# Exploring a minibinder's interface with an XRE family transcriptional regulator

The target is an XRE family transcriptional regulator: METTTKPRHIGRNISRIRELREMKQEALAQAIGVSQQTISTIENSETVEDERLQQIAKALGVSAEAIKNFSEESVINYFNSFYDNSGSQGQFGPVYNFNPIEKIIELYDKLVQAEKEKVAYLEKLLNNK

The starting minibinder is: SMNEELLRRFKKALSAIFDAIAKPDAIDDDEDEEKQATLARLYKMREIAIGLIMVLEERVANQ

In silico complex, binder last:
């Protein structure tokens, strides 16, 4: 029986995440104390040593597990855990194990709007300093 | 397609989160609990959006 998961190219995942962050290779290299050429080599490698991967994940603002294991099921589980822990259930209703990506975007947009309003409030406080 | 529309929506959401994180200056002083909680939620939401985008990009590539 074929699995639904495919082998992951870890370096390619790093490159994809870095580009989604609009971060240049030089900026990532600086964040972890290596040369840009080292980042280029890493992004062309299917595997990355664990300690290096942890450094990269921190610089990119994601977990090392996320870099290694982006799958539909794992991402849905990440969202459900976040939603339960954020207290959003009382504001937007409960979310359970069977939230397909299509439903998650509806809840996610509401959460983004709520956080944008809090950011605006925090900016107001900073201006009074 | 539906996957391409979802991809566009999540990329837009990621951009909004990135803008929200950039607007409040990172405060080296950790005393503002509300600011810290908001930043923590924004960081987690960023990770979720990135994951969803990467999954959707694979869906589009395979359709």

Every structure and binding effect here is computed rather than measured.

## Facing the target's C-terminal helix

Is the A49W variant worth synthesizing if my goal is tighter binding?

No, it is predicted to bind worse. In the binder's second helix, A49 rests against target Y108. With tryptophan there, the complex cannot be modelled reliably, so crowding is only a plausible explanation. The starting sequence remains the working design, which changes only when a trial improves on it.

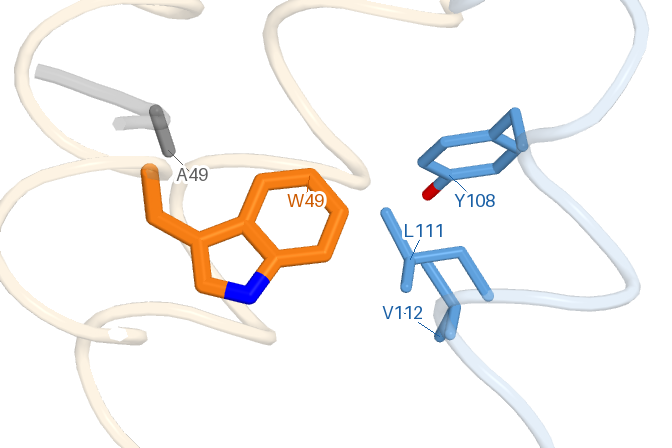
A49W beside target Y108, L111 and V112, with the old side chain gray, the new one orange and target residues blue. Throughout, dashed lines are the polar contacts of just the one model drawn; the text goes by what most predictions agree on, which may be fewer bonds.

After K35N, does the binder attach to the target better than before?

No, it is expected to attach less well. K35, in the binder's second helix, lies against target L122. Asparagine lacks lysine's long hydrocarbon stem and may cover that leucine poorly, but this trial yields no dependable structure to check.

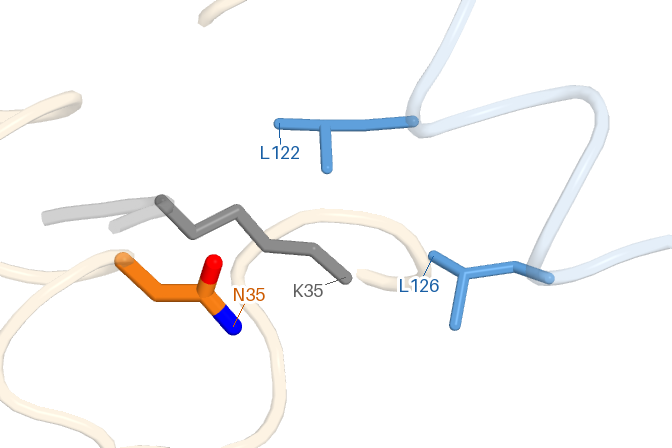
K35N with target L122 and L126.

What is the verdict on A16E: a help, a hindrance, or neither?

A hindrance to predicted binding. In the binder's first helix, A16 only grazes target V112 and K116. Glutamate reaches K116 and forms a salt bridge, while binder R46 loses its packing against target R21. A new charge pair looks attractive, and the contacts do not clearly explain the decline.

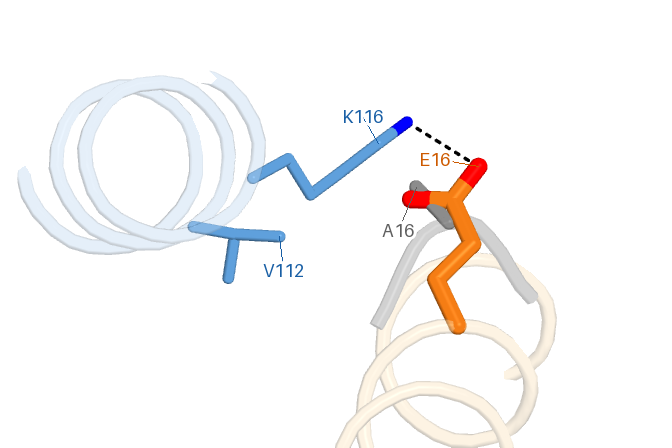
A16E with target V112 and K116.

Is L42F worth making for a tighter hold?

No, the prediction is weaker binding. L42, in the binder's second helix, touches target E115, and phenylalanine adds V119. Binder V55 and R59 gain contacts too, although R46 loses its packing against target R21. The ring may shift how the helix sits, at a cost the extra contacts do not repay.

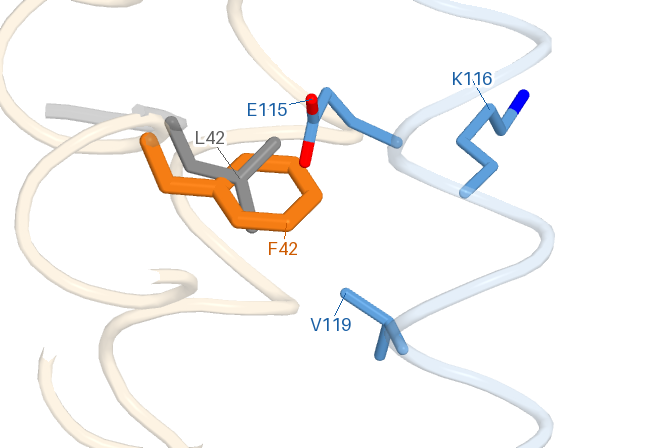
L42F with target E115, K116 and V119.

Does the binder attach better with R9Y?

No, it is predicted to attach less well. From the binder's first helix, R9 leans on target I105 and forms a salt bridge with D109. The tyrosine variant has no trustworthy placement on the target, but losing the positive charge is a likely cause.

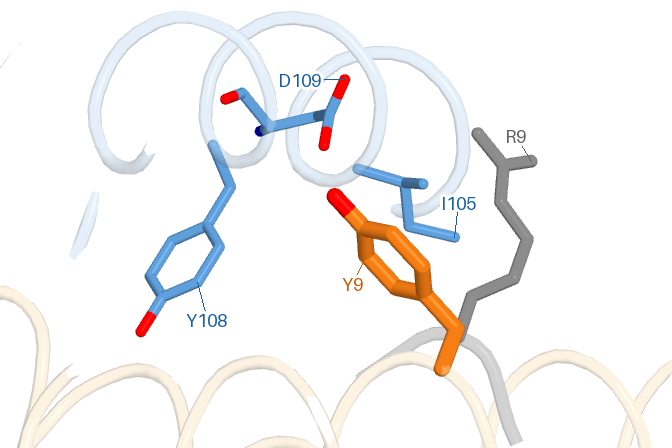
R9Y with target I105, Y108 and D109.

Would M45I help binding, hinder it, or do neither?

It is expected to hinder it. M45, in the binder's second helix, nestles among target F82, Y108, L111, V112 and E115, and its backbone hydrogen-bonds to Y108. The shorter, branched isoleucine may fit poorly where flexible methionine settles in, though how this variant docks is uncertain.

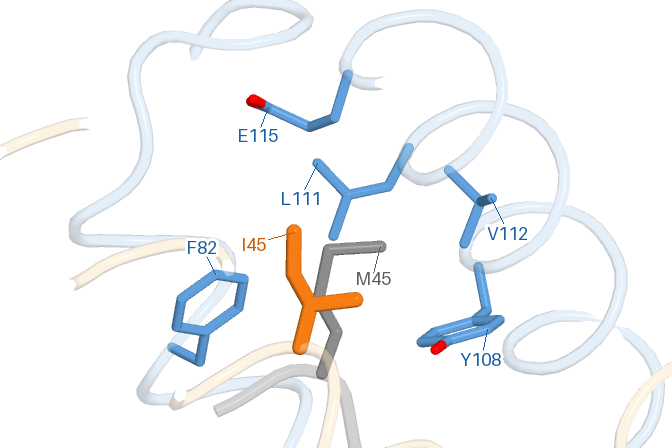
M45I with target F82, Y108, L111, V112 and E115.

## Around target E22, Y108 and E72

If I want tighter binding, should I synthesize F18R?

Yes, it is likely worth it, as predicted binding is far better. F18, in the binder's first helix, only brushes target R21. Arginine instead forms a salt bridge with neighboring E22, and binder V55 picks up target F70. The gain plausibly comes from exchanging an underused hydrophobic ring for a charge with a partner. F18R joins the working design.

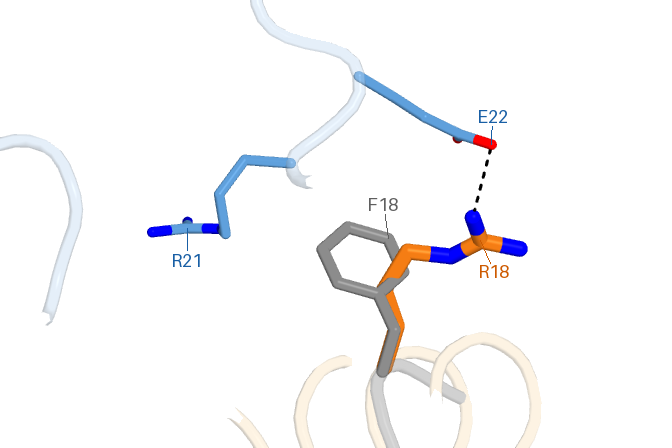
F18R with target R21 and E22.

Could you say whether M45W makes the binder attach better?

It attaches less well in the prediction. Tryptophan keeps the contacts methionine makes from the second helix and adds target F79. In the binder's first helix, however, L6, R9 and A13 lose their packing against target E102, I105 and Y108, respectively. Together with M45I, this suggests a pocket that is particular about shape.

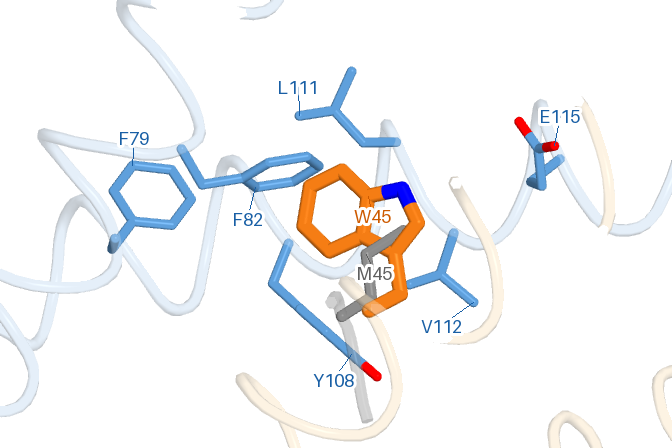
M45W with target F79, F82, Y108, L111, V112 and E115.

Is A49M a help, a hindrance, or neither?

A hindrance, as computed. Methionine still touches target Y108, and nearby binder L52 gains target I104, but the same first-helix contacts disappear as with M45W. Both larger residues tried at binder position 49 fare worse, suggesting that alanine's small size lets the helices sit close to the target.

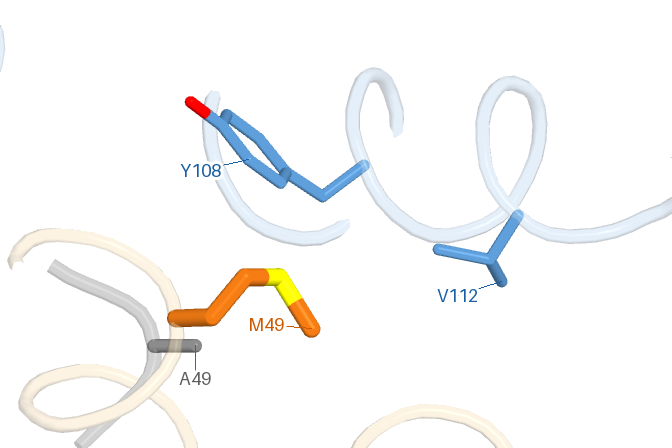
A49M with target Y108 and V112.

Would R59V be worth synthesizing for higher affinity?

No, its predicted affinity is lower. Near the end of the binder's second helix, R59 forms a salt bridge with target E72, whereas valine finds no lasting partner. Binder M45 gains contact with target E115, but M54 loses its backbone hydrogen bond to target R16. The missing polar interactions probably account for the drop.

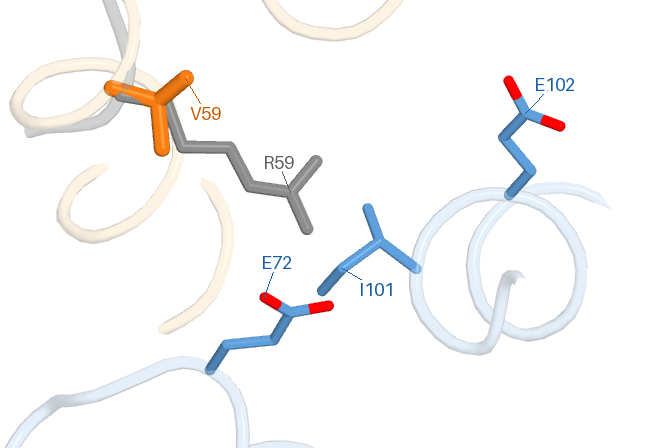
R59V with target E72, I101 and E102.

## Along the target from I101 to L126

After A20M, does the binder hold the target better than before?

Yes, it is predicted to hold better. A20, in the binder's first helix, makes no consistent contact with the target. Methionine reaches target E115, K116 and V119, and binder M45 also gains contact with E115. The longer side chain seems to fill vacant space against the valine and the hydrocarbon portions of the charged residues. The working design now carries F18R/A20M.

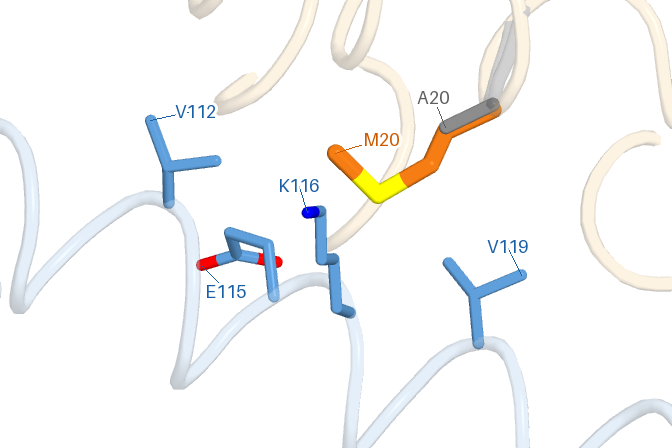
A20M with target V112, E115, K116 and V119.

How would you judge R9V: helpful, harmful, or neither?

Very harmful to predicted binding. In the working design, R9 forms salt bridges with target E106 and D109 while resting on I105. Valine loses the bridges and scarcely reaches I105, and binder M2, L6 and F10 also lose contacts, although L52 gains target I104. As with R9Y, the likely lesson is that this acidic patch suits a long, positive side chain.

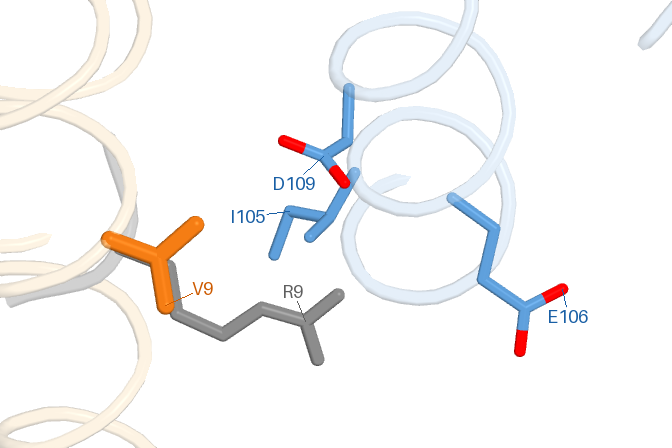
R9V with target I105, E106 and D109.

Is L56E worth making if tighter binding is the aim?

No, it is expected to bind worse. L56, in the binder's second helix, covers target I101, while glutamate makes no stable contact. Binder M2, L6 and R9 lose packing as well, and K11 comes near the like-charged target R16. A carboxylate is probably a poor match for the hydrophobic surface that leucine covers.

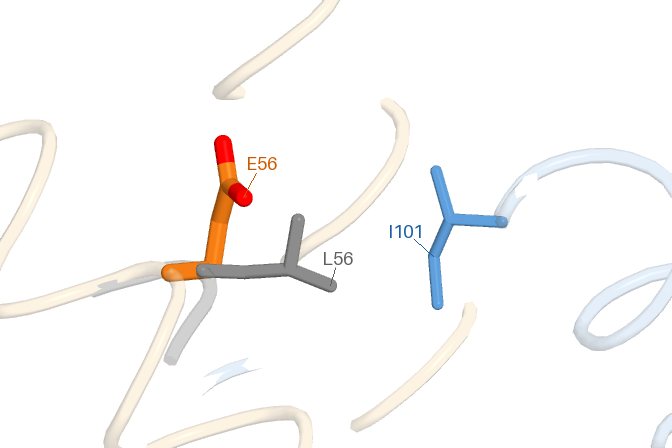
L56E with target I101.

Does P24L leave the binder better attached?

Yes, the modelled attachment is better. P24, at the end of the binder's first helix, has no steady partner, whereas leucine lies against target V119 and L122. In the binder's loop, I27 gains target E123 and L126, and D32 also reaches L126. This broader coverage apparently outweighs losing binder I17's contact with target V112 and binder K23's salt bridge to target E123. The working design becomes F18R/A20M/P24L.

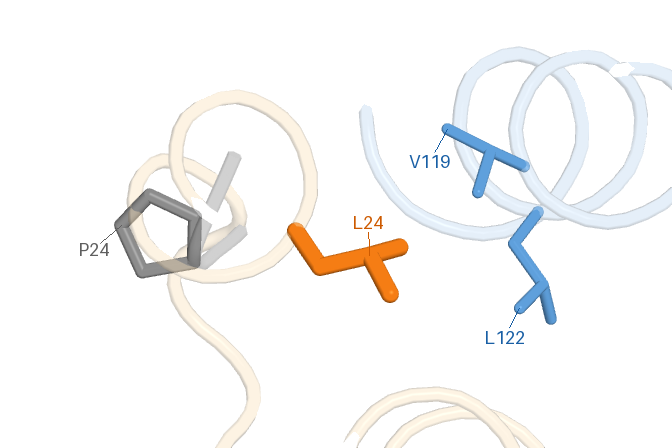
P24L with target V119 and L122.

Does L42R count as a help, a hindrance, or neither?

A predicted hindrance. Where leucine simply touches target E115, arginine adds a salt bridge, a hydrogen bond to that residue's backbone and contact with V119. Binder D29 also pairs with target K129. However, binder L24 leaves target L122, and binder E34 loses its salt bridge to target K118. As with L42F, a larger side chain may gain local contacts at the expense of the fit elsewhere.

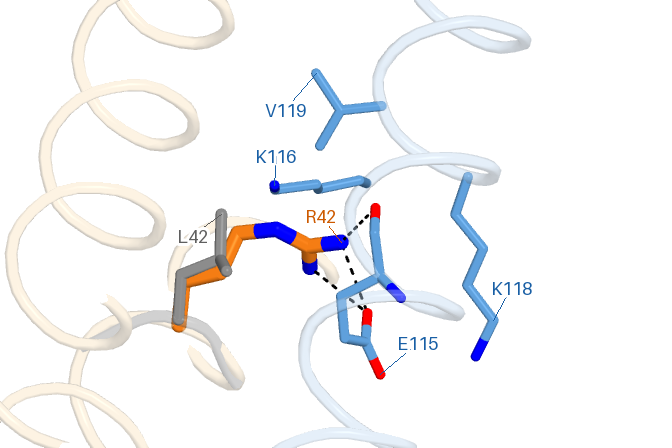
L42R with target E115, K116, K118 and V119.

## Beside the target's N-terminal arginines

Should I synthesize R46V to get a tighter binder?

No, it is predicted to bind far worse. R46, in the binder's second helix, lies against target R21 despite their shared positive charge. Valine removes that apparent repulsion but only skims target R21 and Y108. Binder M54 also loses target I17, while binder I17 regains target V112. Arginine's reach and packing may be worth more than the like charges cost.

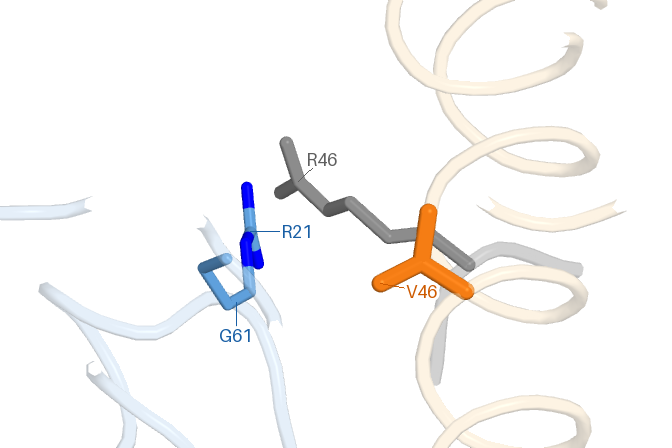
R46V with target R21 and G61.

With E58W, does the binder attach better than before?

No, predicted binding is about as before. Late in the binder's second helix, E58 forms a salt bridge with target R16, whereas tryptophan merely brushes target K6. Binder M54's backbone hydrogen bond to R16 also goes, and binder K11 comes close to that arginine. The contacts do not explain why these changes are tolerated. The working design keeps E58.

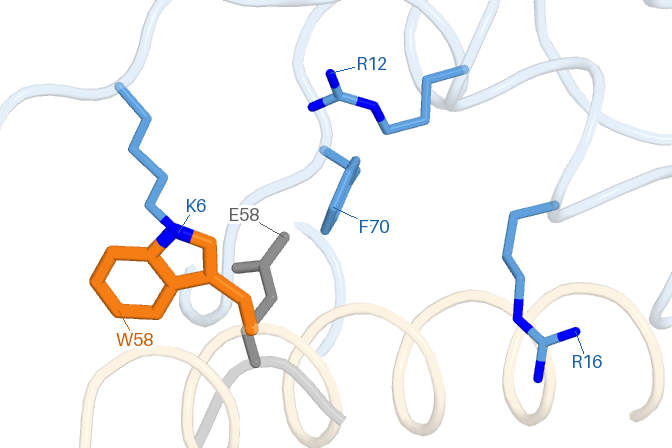
E58W with target K6, R12, R16 and F70.

## The interface as a whole

The best design overall carries the substitutions F18R/A20M/P24L. It is predicted to bind far better than the start, and its interface is modelled with confidence.

Its sequence is: SMNEELLRRFKKALSAIRDMIAKLDAIDDDEDEEKQATLARLYKMREIAIGLIMVLEERVANQ

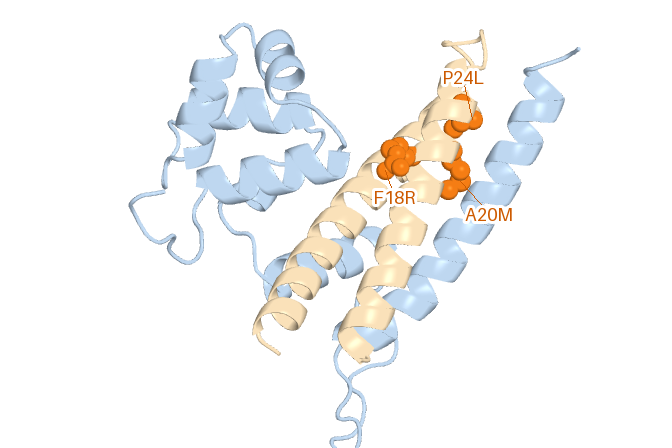
The final complex, with the target pale blue, the binder pale orange and the side chains of F18R/A20M/P24L as orange spheres.

What does this target want from a binder?

The predictions favor a closely fitted hydrophobic core. Binder F10, M45 and I48 gather around target Y108, binder L52 and L56 cover target I101, and binder I50 and M54 meet the helix bearing target I17. Within this core, the trials support flexible methionine at 45, small alanine at 49 and nonpolar leucine at 56. Beyond it, they favor hydrophobic side chains at binder positions 20 and 24, long enough to reach the surface around target V119.

They also favor arginine at binder positions 9, 18 and 59, facing target E106 and D109, E22, and E72, respectively. The long side chains of binder K35 and R46 appear useful for packing even without a salt bridge, while position 58 tolerates the one replacement tried.

The computed results argue against enlarging binder positions 42, 45 or 49, branching at 45, placing glutamate at 16 or 56, and giving up those arginines. Extra contacts alone are a poor guide: each predicted improvement comes from a position that has little or no contact beforehand, and no substitution of an already engaged side chain improves the design.